Target, the molybdopterin synthase sulfur carrier subunit from unclassified Alphaproteobacteria: MNITIQFYGAFRKLGSSQRITCESPSSIAQIKSVLSSILGEGHKALIKDSVMANDTDILPNDYILMKDCTLSILPPVCGG

Starting nanobody, numbered sequentially along the chain: EVQLVESGGGLVQAGGSLRLSCVASGITDGILDMAWYRQPPGNERDWVATILPEKPLYADSVKGRFTVSRDNAKNTLYLQMNSLEPEDTATYYCWDLDRMIWGQGTLVTVSS

The two are predicted to dock like this:
Amino acid sequence: MNITIQFYGAFRKLGSSQRITCESPSSIAQIKSVLSSILGEGHKALIKDSVMANDTDILPNDYILMKDCTLSILPPVCGG
Amino acid sequence: EVQLVESGGGLVQAGGSLRLSCVASGITDGILDMAWYRQPPGNERDWVATILPEKPLYADSVKGRFTVSRDNAKNTLYLQMNSLEPEDTATYYCWDLDRMIWGQGTLVTVSS
């Protein structure tokens, strides 16, 4: 399946979006792992603690994606 | 240096309304991705609302009562709080998602 990740907040410095291809089904955690591989080791911590959202809700790391979609990635908002 | 300064907090009766402001200073490229958090006395900071371009997101506990907005000409983030309840008592903070910085906070006290 093809996932488009739109970049917001601190992620905007890395681009406007990133398209990834992954297995169906995949978790948000698996999507983050693929994104870390693409963007490189220097961004692994930012991505690990990031928040993924769809158009209406924040999605937890164990949320399962079944088909092509568009997500938003936000920098960490807790712990600051 | 970029700073965020919240204002508009105070004492209000249950059922009342307040409008909070967060002014960003020391910036030349505007505000874009912003959020409100709140910290109840003796508790951790909780997410309240996030505003992206044309896409607000809200915590379930505030949906329908709170509205986040921004005025980019003034580099100001707003939180309109209606139908306030004693459980809304907290220090309210703005958060800049791009710069990953906090404001100093403004205290809201809702009395019964």
């Amino acid at each position: 399946m093809n996932i488009t990740i739109q970049f917001y907040g601190a992620f905007r410095k890395l681009g406007s979006s990133q398209r990834i291809t992954c297995e169906s089904p995949s978790s948000i955690a698996q999507i983050k792992s693929v994104l870390s591989s693409i963007l490189g080791e220097g961004h692994k911590a930012l991505i690990k603690d990031s928040v993924m959202a769809n158009d209406t809700d924040i999605l937890p790391n164990d949320y399962i994606l079944m088909k092509d979609c568009t997500l938003s990635i936000l920098p960490p908002v807790c712990g600051g | 240096e970029v700073q965020l300064v919240e204002s508009g907090g105070g004492l209000v009766q249950a059922g009342g309304s307040l409008r909070l402001s967060c002014v960003a200073s020391g910036i030349t490229d505007g505000i874009l991705d912003m959020a409100w958090y709140r910290q109840p006395p003796g508790n951790e900071r909780d997410w309240v609302a996030t505003i992206l371009p044309e896409k607000p997101l809200y915590a379930d506990s505030v949906k329908g009562r709170f509205t986040v907005s921004r005025d980019n000409a003034k580099n100001t983030l707003y939180l309109q709080m209606n139908s306030l309840e004693p459980e809304d008592t907290a220090t309210y903070y703005c958060w800049d998602l791009d710069r990953m910085i906090w404001g100093q906070g403004t205290l809201v006290t809702v009395s019964s």

The site on the target combined Y8 and G9, the helical residues A10, R12 and K13, a largely polar stretch from A53 to I58, and a mostly nonpolar run from L74 toward the C terminus. All structures and binding effects described here were computed, and none was measured. The starting nanobody served as the current lead until a variant surpassed it.

Trial 1, L97H+M100W in CDR3, gave a large predicted loss. Binder L97 had rested against target L74 and P75, with a backbone hydrogen bond to A10, while binder M100 lay against target A10 and P75. The variant could not be placed reliably. A polar ring beside a bulky indole may have fitted this nonpolar patch poorly.

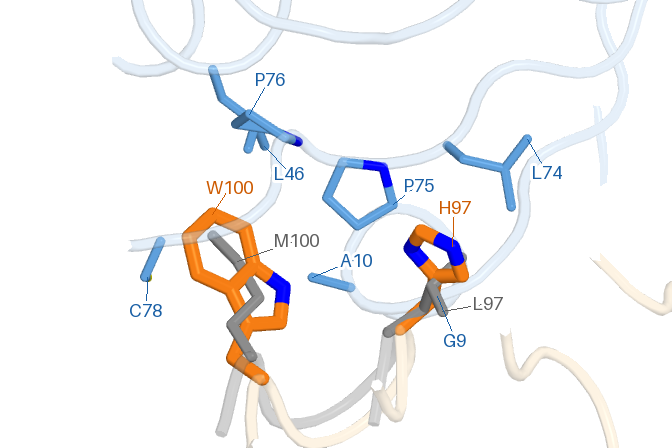
L97H+M100W near target A10, L74 and P75, with old side chains gray, new ones orange and target residues blue. These views use one predicted model apiece and draw its polar contacts as dashes; only those that persist from model to model count as bonds in the text.

Trial 2, K55R+L97N, was predicted to be harmless but no improvement, so the current lead stayed. In CDR2, R55 kept the hydrogen bond to target S72 and exchanged lysine's salt bridge with target D55 for hydrogen bonds to the N54 and D55 backbone. N97 reproduced the leucine's contacts, suggesting that position 97 could accept some polarity.

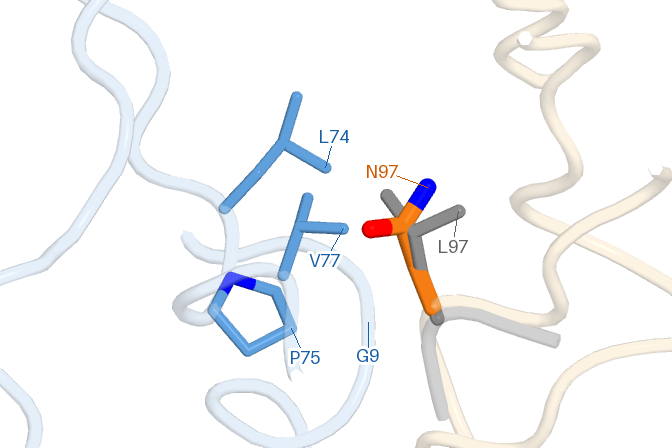
L97N beside target G9, L74, P75 and V77.

In trial 3, L97Y+D98Y, the modelled interface improved greatly, and both mutations were carried forward. Y97 preserved the contacts with target A10, L74 and P75. Binder D98 had formed a salt bridge with target R12 and a hydrogen bond to the G9 backbone; Y98 instead lay against G9, R12 and K13. An aromatic ring can cover the long stems of basic side chains, which may have outweighed the lost charge pair, though neither tyrosine was tested alone. Elsewhere, binder R45 gained a hydrogen bond to the target G80 backbone, and binder K55 lost its salt bridge.

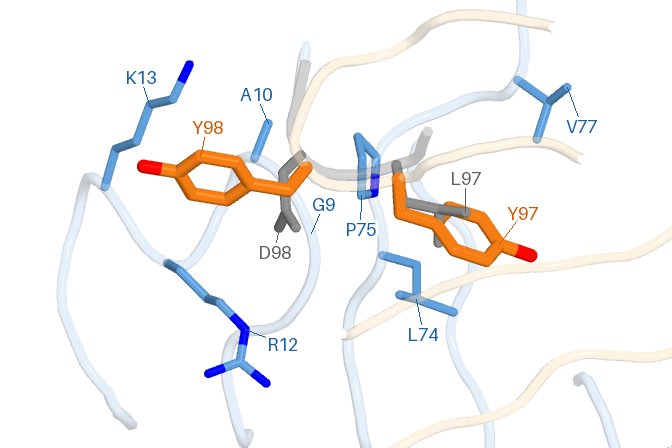
L97Y+D98Y among target G9, R12, K13, L74 and P75.

Trial 4, D33W+M100F, was predicted to be very harmful. D33, in CDR1, had sat against target Y8 and G9, hydrogen-bonded to the G9 backbone and paired with R12. Tryptophan could not reproduce that acidic anchor, and phenylalanine added rigid bulk at position 100. No dependable binding arrangement emerged.

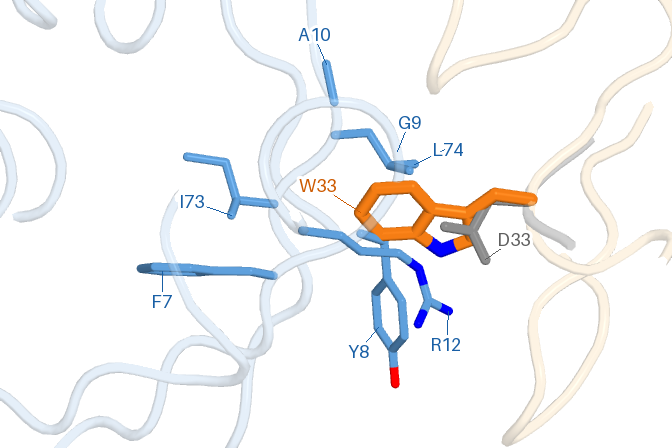
D33W, laid onto the earlier design's pose, near target Y8, G9 and R12.

With L32Y+D33Y, trial 5 produced a large predicted loss. Binder L32 had leaned on target R12, the same arginine that D33 paired with. Adjacent tyrosines removed the charge and enlarged this part of CDR1, and the position of the nanobody became uncertain.

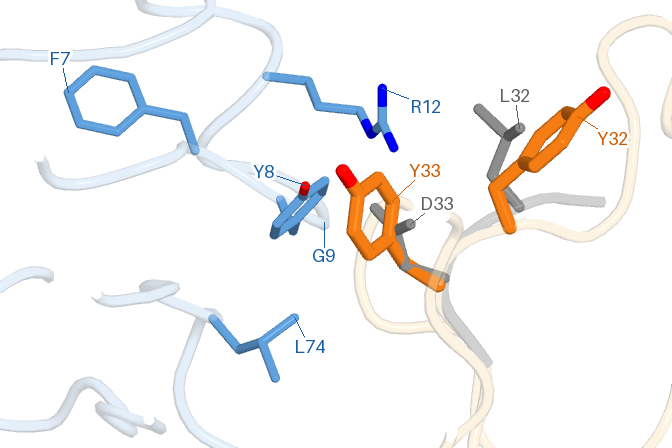
L32Y+D33Y, laid onto the earlier design's pose, near target Y8, G9 and R12.

The modelled interface deteriorated sharply in trial 6, D33Y+L57F. Binder L57, in CDR2, had touched target T56, but the variant's placement was too uncertain to show what phenylalanine did there. Removal of the D33 carboxylate was a plausible cause, shared with the preceding trials.

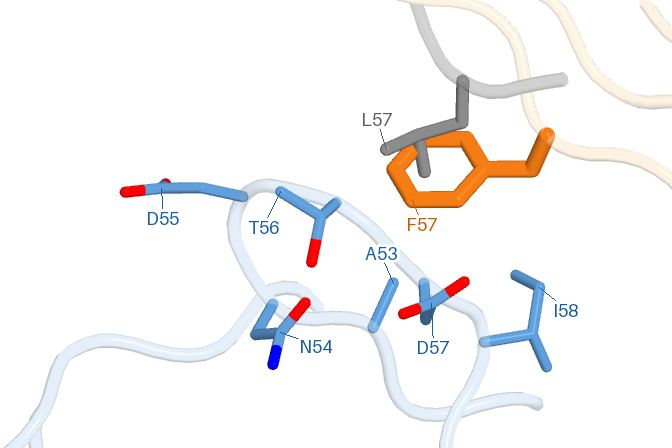
L57F beside target A53, T56 and D57.

Trial 7, Y97V+Y98L, brought a large predicted loss. The tyrosines had spanned the target from L74 and P75 to R12 and K13, and without them no trustworthy complex formed in the model. The smaller aliphatic pair may have covered this surface too poorly.

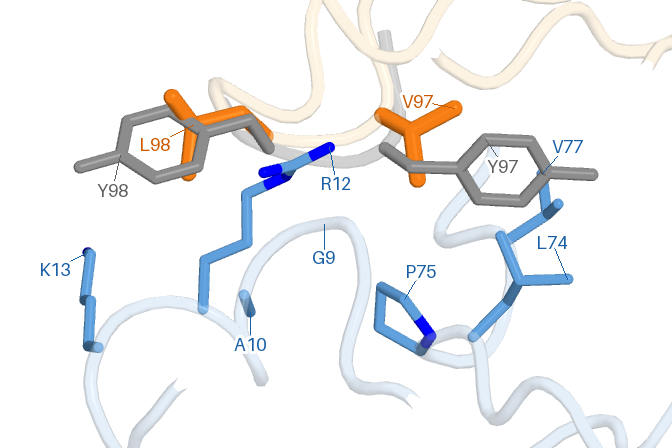
Y97V+Y98L near target R12, K13, L74 and P75.

L32T+D33N, in trial 8, was predicted to be strongly harmful. Threonine shortened the side chain that had met target R12, and asparagine kept aspartate's approximate shape without its charge. The nanobody had no well-defined placement, hinting that shape alone was insufficient at position 33, although L32T may have contributed.

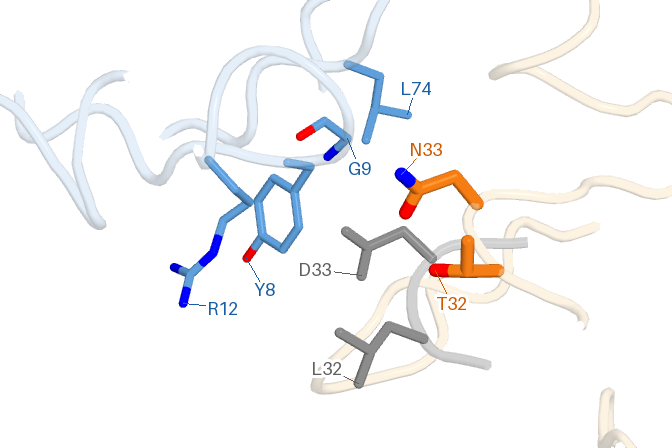
L32T+D33N near target Y8, G9 and R12.

Trial 9, L57P+Y97F, gave a large predicted loss. F97 retained the tyrosine's contacts and also reached target V77, whereas P57 lost contact with target T56. The hydrogen bond from binder R45 to target G80 also disappeared. Proline may have distorted CDR2, but a cost from removing the tyrosine hydroxyl could not be excluded.

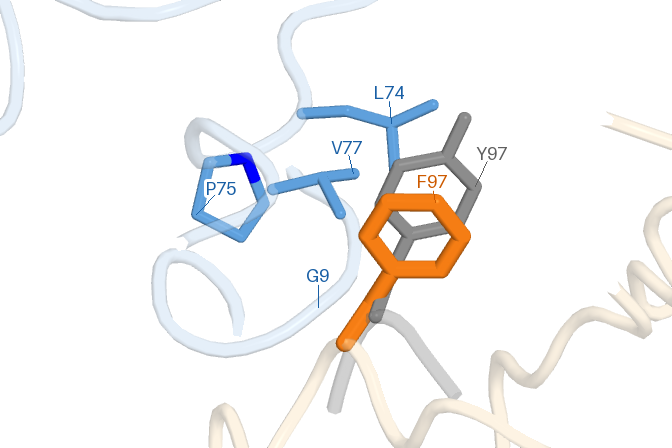
Y97F beside target L74, P75 and V77.

In trial 10, D33E+Y97K, the modelled interface deteriorated severely. Glutamate kept the charge that had paired with target R12 but extended it by a methylene, while lysine brought a positive charge to the position facing nonpolar L74 and P75. Either could explain why the complex could no longer be modelled with confidence.

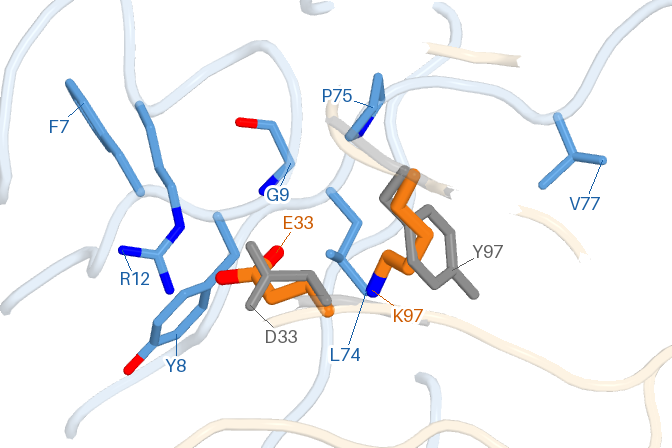
D33E+Y97K, laid onto the earlier design's pose, near target G9, R12, L74 and P75.

Trial 11, Y97I+M100I, was predicted to be very harmful. I97 kept target P75 and the backbone bond to A10, and touched G9, but lost L74. I100 lost P75 and only grazed A10. Binder W102 also let go of target V77 and C78. Side chains branched close to the backbone apparently followed this surface less well, and small contacts gained elsewhere did not compensate.

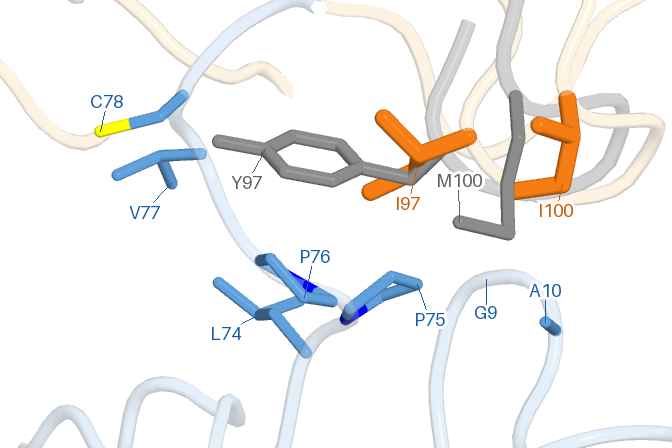
Y97I+M100I near target G9, A10, L74 and P75.

Trial 12, L52I+L57F in CDR2, yielded a predicted gain, and both mutations joined the current lead. I52 kept the leucine's contacts with target Y8 and L74. F57 extended beyond target T56 to A53 and D57. Binder K55 recovered its salt bridge with target D55, while target D57 lost both an unfavorable approach to binder D60 and a salt bridge with binder K63. The broader coverage by the ring was a likely contributor, which also pointed to D33Y as the problem in trial 6.

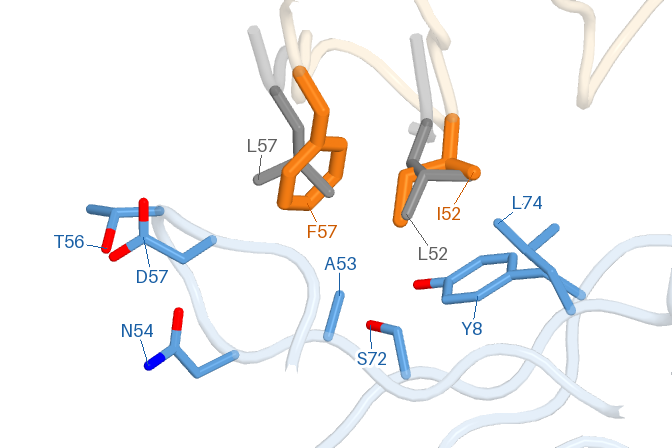
L52I+L57F near target Y8, A53, T56, D57 and L74.

A large predicted loss followed Y97L+Y98E in trial 13. L97 kept the bond to target A10 and contact with P75 but missed L74. E98 touched only G9 and, despite its charge, formed no salt bridge with R12 or K13. Binder M100 also lost target P75, consistent with a loosening of CDR3.

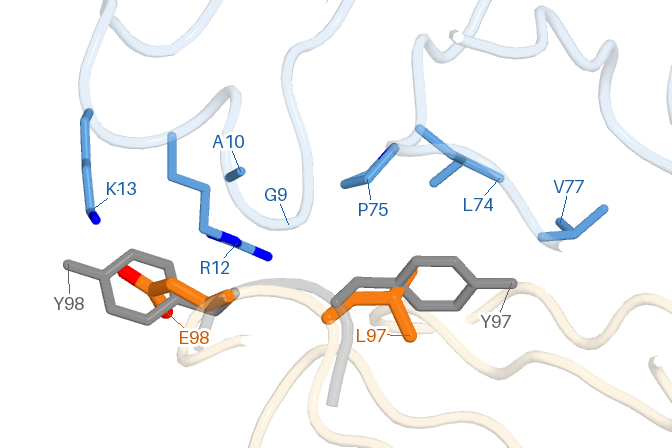
Y97L+Y98E among target G9, R12, K13, L74 and P75.

Trial 14, D33L+Y98F, was predicted to be severely harmful. Phenylalanine preserved the ring that had covered target G9, R12 and K13, but leucine could supply neither of the polar interactions of D33. The binding arrangement was unresolved. D33L seemed the likelier cause, leaving the value of the Y98 hydroxyl open.

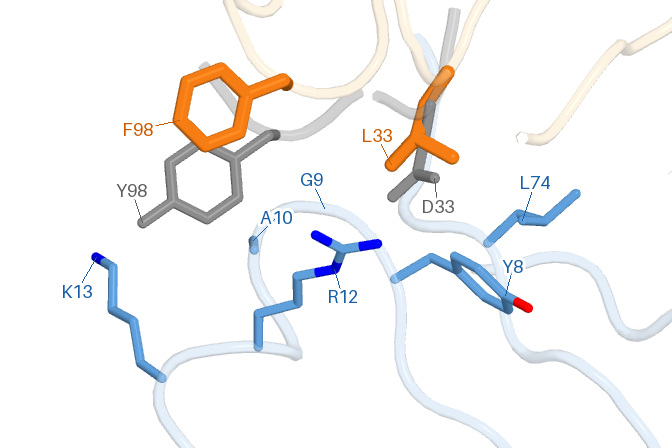
D33L+Y98F near target Y8, G9, R12 and K13.

In trial 15, P53G+P56T in CDR2, the modelled interface improved, and the variant became the current lead. G53 gave up most of proline's contact with target Y8, and binder position 56 made no lasting target contact before or after. However, binder K55 gained hydrogen bonds to target Q6 and S72, and binder I31 replaced L32 against target R12. Removing the prolines may have let CDR2 settle differently, an indirect effect that could not be assigned to either mutation.

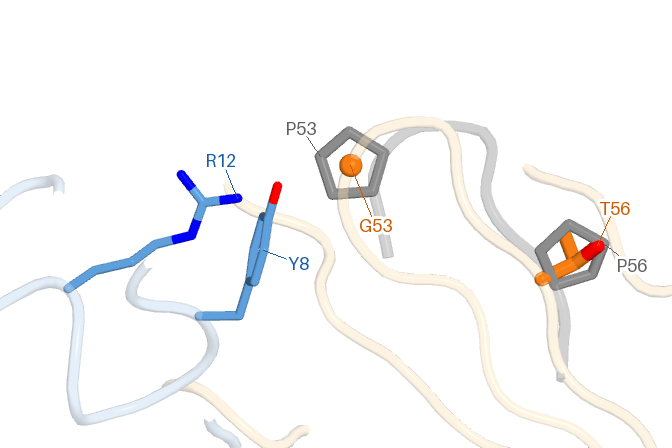
P53G+P56T, with target Y8 and R12 drawn.

Trial 16, D33G+I52V, gave a large predicted loss. Glycine deleted the side chain that had engaged target G9 and R12, and valine trimmed the one against Y8 and L74. As with every other replacement of D33, the nanobody could not be positioned reliably.

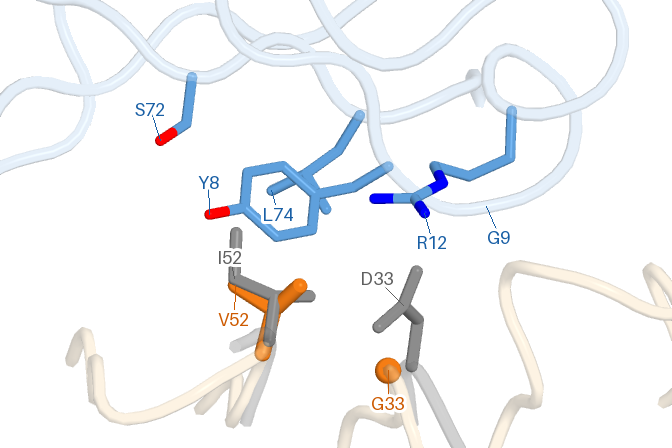
D33G+I52V near target Y8, G9, R12 and L74.

Trial 17, I31L+Y98D, was predicted to be harmful. In CDR1, L31 lost isoleucine's contact with target R12. D98 touched target G9 and restored the original salt bridge to R12, but gave up the ring's coverage of R12 and K13. The charge pair apparently did not repay the combined loss of surface contact.

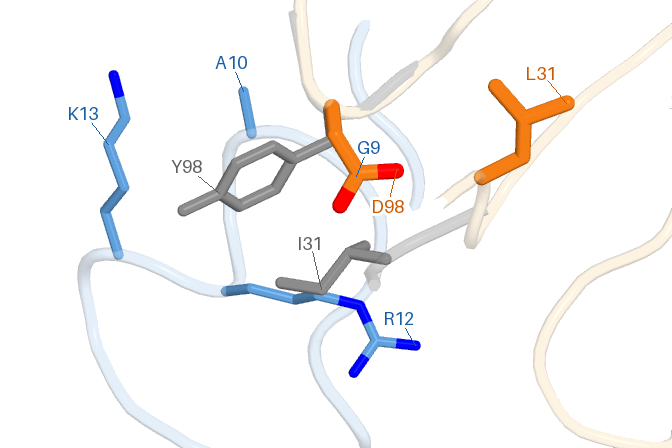
I31L+Y98D near target G9, R12 and K13.

The best design came from trial 15 and carried L52I+P53G+P56T+L57F+L97Y+D98Y. It had a confidently modelled interface and a large predicted gain over the start.

Final nanobody: EVQLVESGGGLVQAGGSLRLSCVASGITDGILDMAWYRQPPGNERDWVATIIGEKTFYADSVKGRFTVSRDNAKNTLYLQMNSLEPEDTATYYCWDYYRMIWGQGTLVTVSS

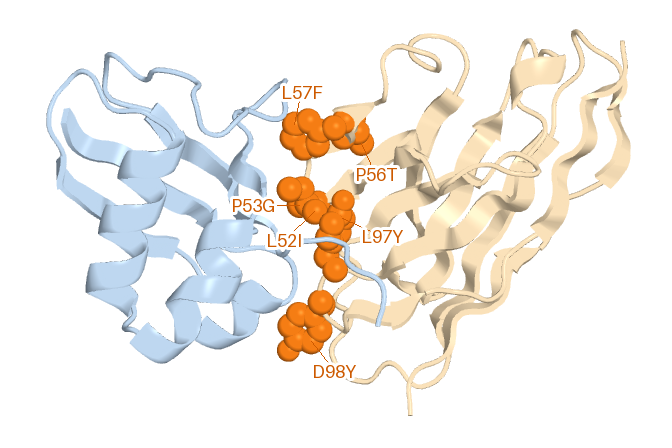
The whole final complex, with the target pale blue, the binder pale orange and side chains that differ from the start as orange spheres.

The predictions favor a binder that meets target G9 and R12 with aspartate at position 33, supported by I31 against R12. In CDR3, they favor tyrosine at 97 over target L74 and P75, with its backbone bonded to A10, tyrosine at 98 across G9, R12 and K13, and a flexible methionine at 100 against A10 and P75. In CDR2, they favor an aliphatic residue at 52 against target Y8 and L74, a basic residue at 55 reaching S72 and D55, and phenylalanine at 57 over A53, T56 and D57, with glycine and threonine replacing the prolines at 53 and 56. Binder Y37, W95 and W102 around target V77, and W47 against target I58, complete the nonpolar surface.

The predictions argue against replacing D33, even conservatively, against acidic or aliphatic residues at 98, against aromatic or branched residues at 100, and against proline at 57. Because every mutation came with a partner, these preferences remain inferences, best supported where the pattern recurred, as at position 33.